# Mutating a nanobody against a DUF1987 domain-containing protein

The target is a DUF1987 domain-containing protein from a Bacteroidota bacterium.

Target sequence: MEKAIYFDATEDTPKVVLDKEKMKFEISGRSLPEDAEKFYETALNWMRNYANEPSSFTDFNINLEYFNSGSVKQVLKILITLEKVVKNGGKVSITWFYNQDDELMEIKGQEIKSILKIPFHLKIIE

Starting nanobody, numbered sequentially along the chain: QVQLQESGGGLVQPGGSLRLSCAASGTTVRGKVLGWYRQAPGKERELVASIFSDDITYYAESVEGRFTISRDNVKNTLYLQMNSLKPEDTAMYYCRDFNSKSWGQGTQVTVSS

The two are predicted to dock like this:
Amino acid sequence: MEKAIYFDATEDTPKVVLDKEKMKFEISGRSLPEDAEKFYETALNWMRNYANEPSSFTDFNINLEYFNSGSVKQVLKILITLEKVVKNGGKVSITWFYNQDDELMEIKGQEIKSILKIPFHLKIIE
Amino acid sequence: QVQLQESGGGLVQPGGSLRLSCAASGTTVRGKVLGWYRQAPGKERELVASIFSDDITYYAESVEGRFTISRDNVKNTLYLQMNSLKPEDTAMYYCRDFNSKSWGQGTQVTVSS
Repeated sequence: MEKAIYFDATEDTPKVVLDKEKMKFEISGRSLPEDAEKFYETALNWMRNYANEPSSFTDFNINLEYFNSGSVKQVLKILITLEKVVKNGGKVSITWFYNQDDELMEIKGQEIKSILKIPFHLKIIE
Repeated sequence: QVQLQESGGGLVQPGGSLRLSCAASGTTVRGKVLGWYRQAPGKERELVASIFSDDITYYAESVEGRFTISRDNVKNTLYLQMNSLKPEDTAMYYCRDFNSKSWGQGTQVTVSS
């Protein structure tokens, strides 16, 4: 079992919580890392291992105020691991939060939803 | 009615290249979320590459660095450039329009000596 991940948010990088025992899965804040692949590498590897022996239910929350194009690619990779969670018998749900006035975040959420084959819910903040 | 027609598959030696085309009708490729899937015998259909409305691209780890997805809005066609092909790339390749949830009929790629 992989050790839980708890990365605090900074001005330019999001909070990341991946904790199987507490059933907490969250990426929130601002995602503007200079090297998105490097920033997300630990989280992606954690999710790949988790998907091999998942919990019965995984509720993954995405609450990003902004993210750059490199982050879009990495977040999608992380969310795609949840398709393997389903294949291995877990139930999943993704909630994509966005601010009412953030058309770009809403559009990206809809596009990611269209690619994924798992329950994906967009929720307005406020 | 959206229709997608794949072409460009064939038999190629390991290390070779192919370019797949997906001609669209009843829709435009401009501004759409599109992708390529593949299915090898006895396996599930898997996502190979996708392109977002703003041209951000995604690639499966197994093909990243070797395959390139692109679109031509004038020809209304989606492409998959496949370089450094391996026997493991042998599959039926399908074009997908995520907006309409449409599939093409597929084109066979076989990588064999």

All structures and binding outcomes described here are computed, not measured.

## Round 1: S53T

The CDR2 mutation S53T is disfavored by the calculation. Threonine keeps serine's hydrogen bond to target E111 and also presses against that residue. The added methyl group may crowd a site that needs only a hydroxyl. The starting design remains the incumbent.

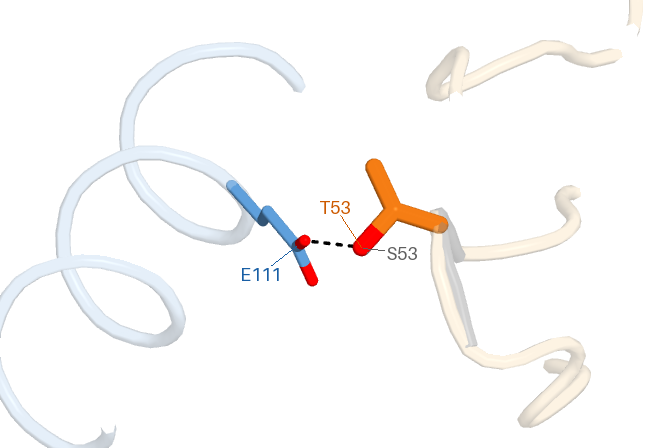
S53T beside target E111, with the old side chain gray, the new one orange and target residues blue, as in all close-ups. Only one of the repeated predictions is pictured each time, with dashes for its possible hydrogen bonds; the text goes by what most predictions agree on, which may be fewer bonds.

## Round 2: F98Q

With F98Q in CDR3, predicted affinity is higher, and the variant becomes the incumbent. Phenylalanine lies against target S114 and I115, whereas glutamine keeps only I115. Binder V33 also loses target I115, and binder F52 loses target K108. These losses do not explain the gain, though a polar amide may suit this spot better than a large hydrophobic ring.

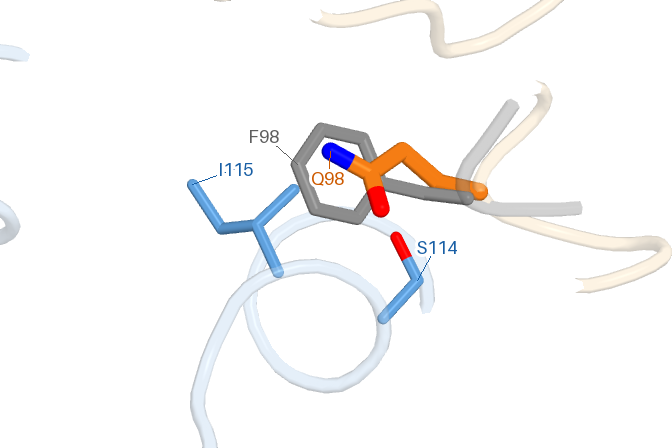
F98Q with target S114 and I115.

## Round 3: V33N/S50T

V33N/S50T is predicted to stabilize the complex and is carried forward. In CDR1, asparagine retains valine's contact with target E111 and adds hydrogen bonds to the E111 backbone and to S114. In CDR2, T50 only grazes target I115, as serine does. Binder S53 and R96 gain backbone-mediated hydrogen bonds to the target, while F52 and Y58 lose some packing. This round alone cannot apportion the credit.

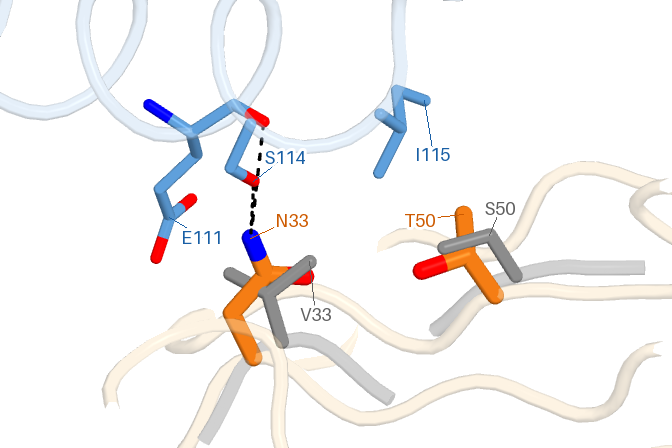
V33N/S50T with target E111, S114 and I115.

## Round 4: N33K/I56S

The N33K/I56S variant is expected to be a much weaker binder and is discarded. No reliable binding arrangement emerges. Lysine may be too long for the space N33 occupies by target E111 and S114, and serine removes the CDR2 isoleucine that covers target S69, V72 and K73. Either could be responsible.

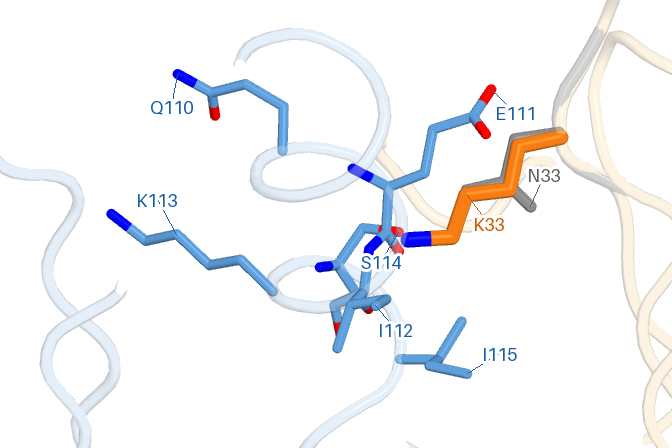
N33K, laid onto the earlier design's pose, with target residues Q110 to I115.

## Round 5: F52N/T57Y

F52N/T57Y, both in CDR2, is predicted to diminish binding sharply, leaving the incumbent in place. The nanobody docks differently. Whereas F52 rests on target L76, E111 and I115, N52 hydrogen-bonds to target Y66. Y57 finds no lasting partner, where threonine brushes target K73. Losing a hydrophobic anchor at 52 is a plausible cause, although the mutations are not separated.

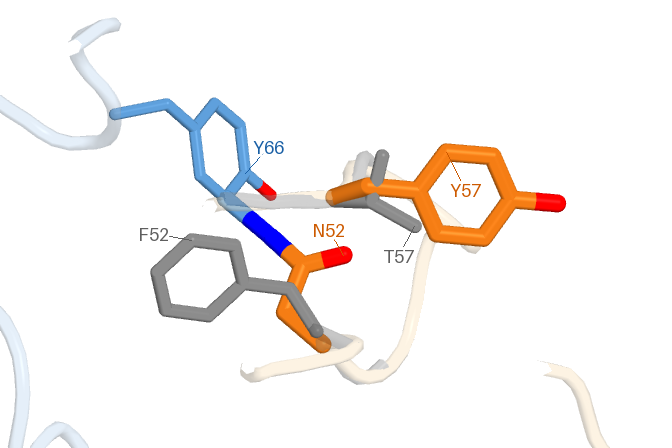
F52N/T57Y with target Y66, the old binder laid onto the new pose.

## Round 6: F52D

The calculation strongly disfavors F52D, so phenylalanine stays. The variant cannot be placed on the target with confidence. In the incumbent's arrangement, aspartate would put a negative charge beside target E111 and leave L76 and I115 poorly covered, which probably explains the result.

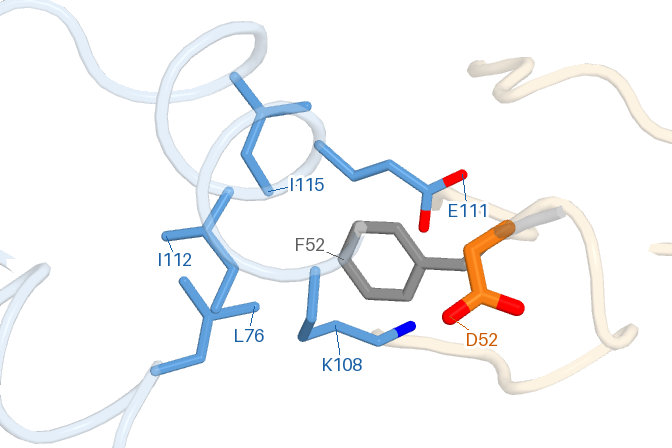
F52D, laid onto the earlier design's pose, with target L76, K108, E111, I112 and I115.

## Round 7: N33V

Reverting with N33V leaves predicted affinity essentially unchanged, and the incumbent is retained. Valine touches target E111 without asparagine's hydrogen bonds, and the other contacts gained in round 3 disappear. Meanwhile, binder T50, F52 and Y58 gain packing against target I115, I112 and K77, respectively. Packing apparently compensates for hydrogen bonding, which suggests that S50T contributes to the earlier gain.

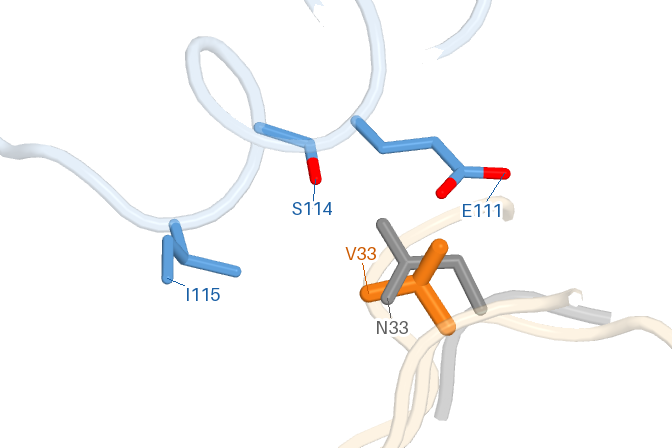
N33V with target E111, S114 and I115.

## Round 8: I56E/T57R

I56E/T57R is predicted to destabilize the complex severely and is dropped. Glutamate keeps isoleucine's contact with target S69 but loses V72 and K73. Arginine, like threonine, only skims K73, and brings a positive charge toward that lysine. Both substitutions could be costly, since one uncovers a hydrophobic valine and the other risks repulsion.

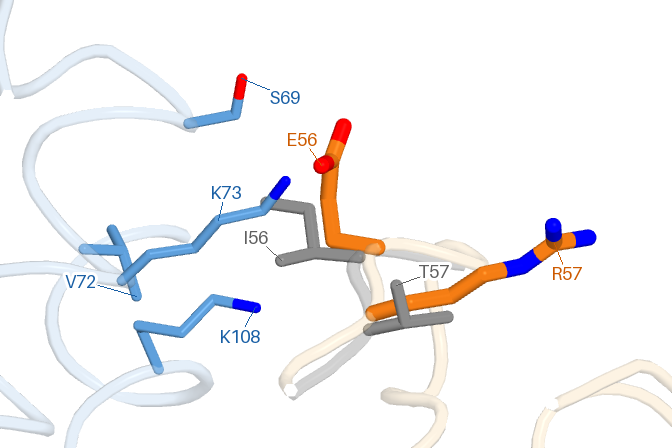
I56E/T57R with target S69, V72, K73 and K108.

## Round 9: D54L

Predicted affinity is far lower with the CDR2 mutation D54L, which is not kept. Aspartate forms a salt bridge with target K108, despite lying near the similarly charged E111. Leucine offers only a glancing contact with target L104, and binder N33 loses its hydrogen bond to the E111 backbone. The salt bridge seems to outweigh the nearby repulsion.

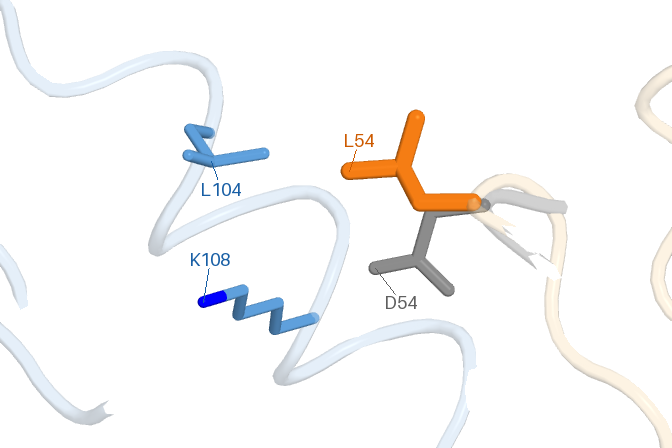
D54L with target L104 and K108.

## Round 10: D54M

D54M is expected to give a weaker binder, so aspartate remains. Methionine gives up the salt bridge to target K108 and makes no persistent contact in return. The penalty is milder than leucine's, perhaps because an unbranched chain is easier to accommodate, but both results point to the value of the charge pair.

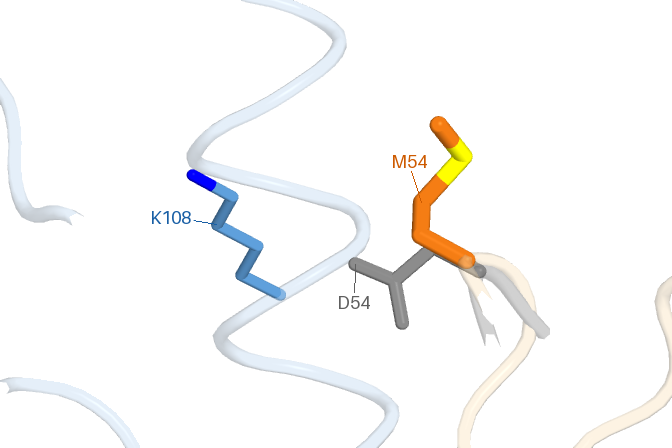
D54M with target K108.

## Round 11: Y58E

Y58E in CDR2 is heavily disfavored by the calculation, and the incumbent stands. Tyrosine covers target L76 and I80, a hydrophobic surface ill suited to a carboxylate. The nanobody shifts to another pose, with E58 pairing with target K108 close to E111. That salt bridge apparently cannot replace the original fit.

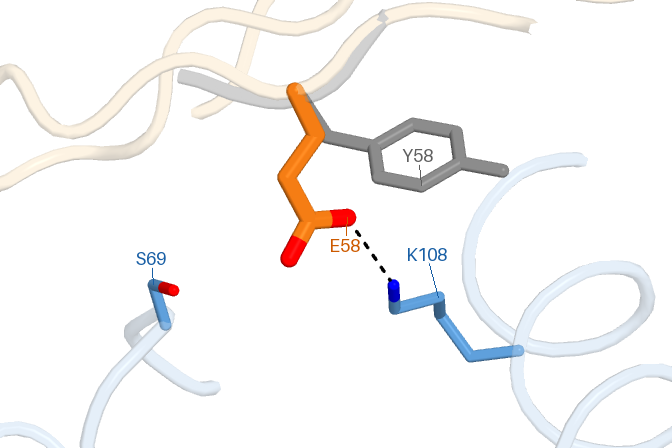
Y58E with target S69 and K108, the old binder laid onto the new pose.

## Round 12: T57W

T57W is predicted to diminish binding and is set aside. Tryptophan lies against target K73, which threonine scarcely reaches, and binder Y58 gains contact with target K77. The added contacts do not account for the decline. Threonine's branched side chain may simply support the local strand better.

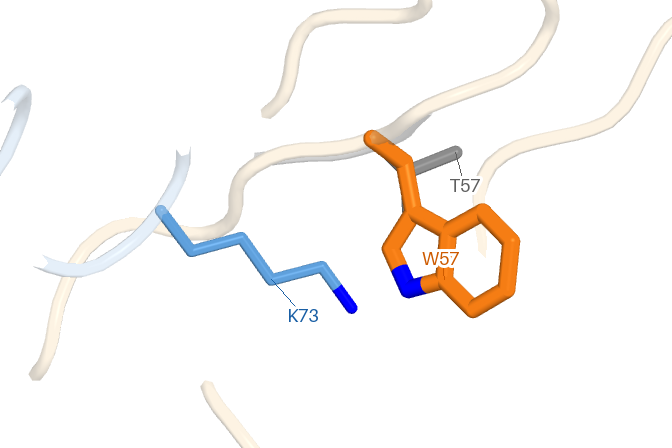
T57W with target K73.

## Round 13: N33Y/F52Y

For N33Y/F52Y, predicted affinity falls steeply, and neither mutation is adopted. The model finds no dependable pose. Tyrosine at 33 may be too bulky for asparagine's place beside target E111 and S114, while at 52 it could push a hydroxyl into the largely hydrophobic surface around target L76 and I115. Their individual effects remain unresolved.

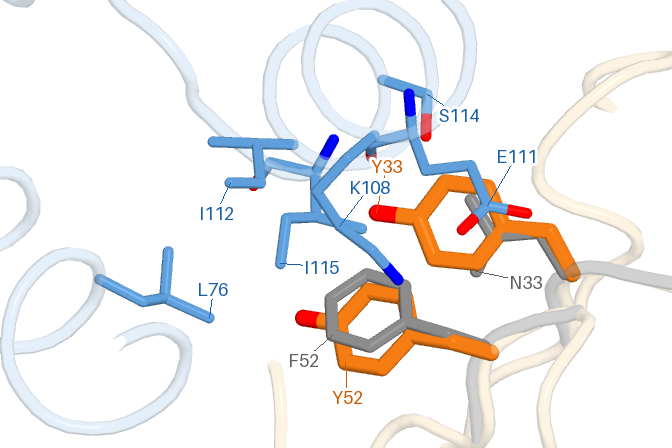
N33Y/F52Y, laid onto the earlier design's pose, with target L76, K108, E111, I112, S114 and I115.

## Round 14: N33V/N99K

N33V/N99K is predicted to boost binding and becomes the incumbent. Valine trades asparagine's hydrogen bonds for packing against target E111 and I115. In CDR3, N99 has no stable partner, whereas K99 lightly touches target E111 and S114. Binder T50 settles against I115, and F52 extends to target V72 and K108. Because N33V alone is neutral, lysine probably supplies the gain, perhaps through attraction to E111, although no salt bridge is seen.

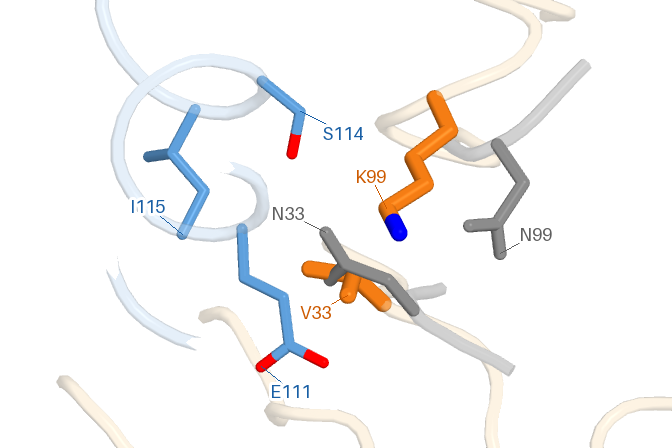
N33V/N99K with target E111, S114 and I115.

## Round 15: F52Y/S53K

The calculation finds F52Y/S53K a far weaker binder in expectation, and both mutations are abandoned. The pose changes, with Y52 leaving phenylalanine's site for target Y66, D102 and L104 and hydrogen-bonding to D102. K53 loses serine's hydrogen bond to target E111 without replacing it. Both variants containing Y52 fare badly, but neither tests it alone.

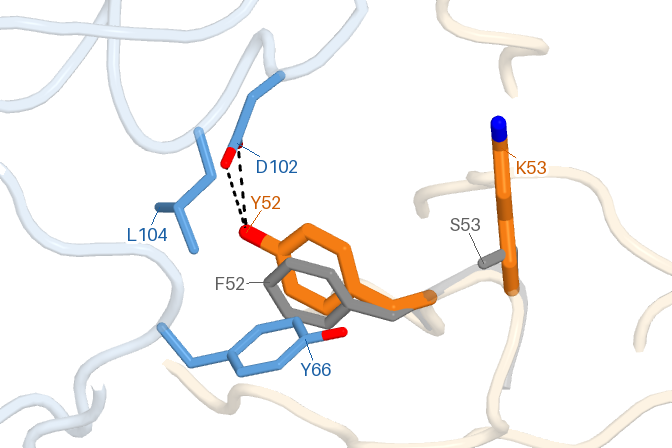
F52Y/S53K with target Y66, D102 and L104, the old binder laid onto the new pose.

## Round 16: F52W

F52W is predicted to destabilize the complex greatly, so the incumbent holds. Tryptophan touches the same target residues as phenylalanine: V72, L76, K108, E111, I112 and I115. The contacts therefore offer no explanation, but the larger ring may fit poorly between the target's helices.

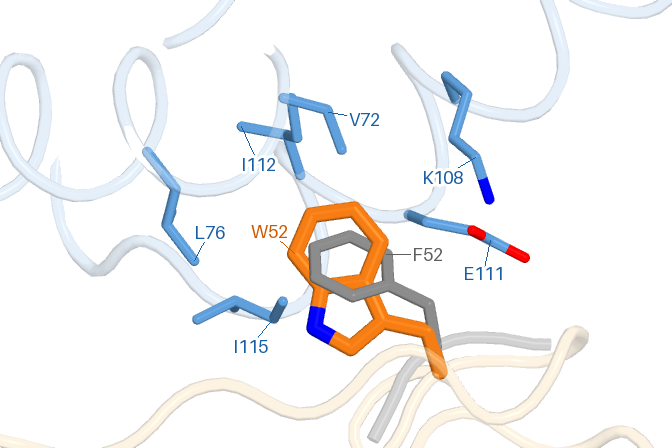
F52W with target V72, L76, K108, E111, I112 and I115.

## Round 17: T50S/F52L

T50S/F52L makes little difference to predicted affinity and does not displace the incumbent. Serine loosens threonine's contact with target I115, and leucine only brushes target V72, K108, E111 and I115. Binder S53 gains a backbone hydrogen bond to E111, and framework E64 gains a salt bridge to target K73, possibly in compensation. Position 52 thus appears not to require an aromatic ring, at least alongside S50.

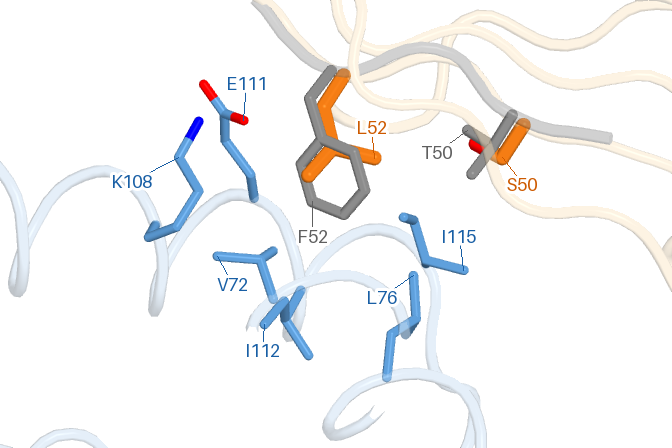
T50S/F52L with target V72, L76, K108, E111, I112 and I115.

## The final design and the target's preferences

The best design comes from round 14. It differs from the start by S50T/F98Q/N99K, has a confidently modelled interface and is expected to be a much stronger binder.

Final sequence: QVQLQESGGGLVQPGGSLRLSCAASGTTVRGKVLGWYRQAPGKERELVATIFSDDITYYAESVEGRFTISRDNVKNTLYLQMNSLKPEDTAMYYCRDQKSKSWGQGTQVTVSS

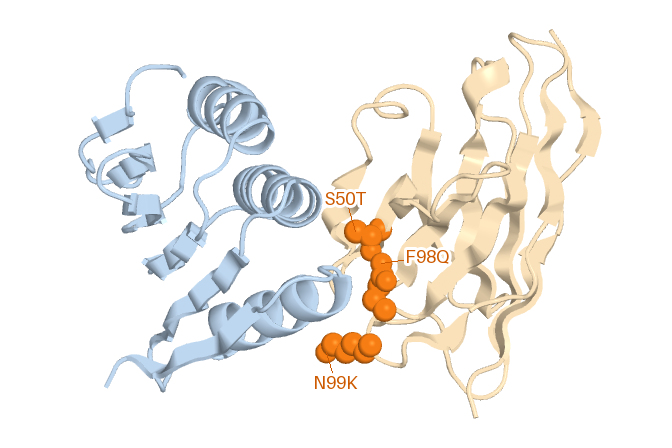
The final complex, with the target pale blue, the binder pale orange and side chains that differ from the start as orange spheres.

The predictions favor a binder whose CDR2 covers the target's helical hydrophobic surface. Binder position 52 is central, facing target V72, L76, I112 and I115, and wants a medium-sized nonpolar side chain: phenylalanine, or possibly leucine. On either side, binder I56 covers target S69 and V72, and Y58 covers target L76, K77 and I80.

Around this core, the predictions favor a small hydroxyl at binder 53 for target E111 and an acid at 54 for target K108. Framework E61 and E64, never varied, pair with target R48 and K77. Near target E111, S114 and I115, the preferred binder residues are a compact valine or asparagine at 33, glutamine at 98, and probably threonine at 50 and lysine at 99.

The calculations argue against charge or extra bulk at 52, an acid at 58, hydrophobic replacements at 54, threonine at 53 and tryptophan at 57. Large residues at 33 and polar ones at 52 or 56 also look risky, though that evidence comes from paired mutations. Added contacts alone do not ensure higher predicted affinity, and the size and chemistry of each side chain appear to matter more.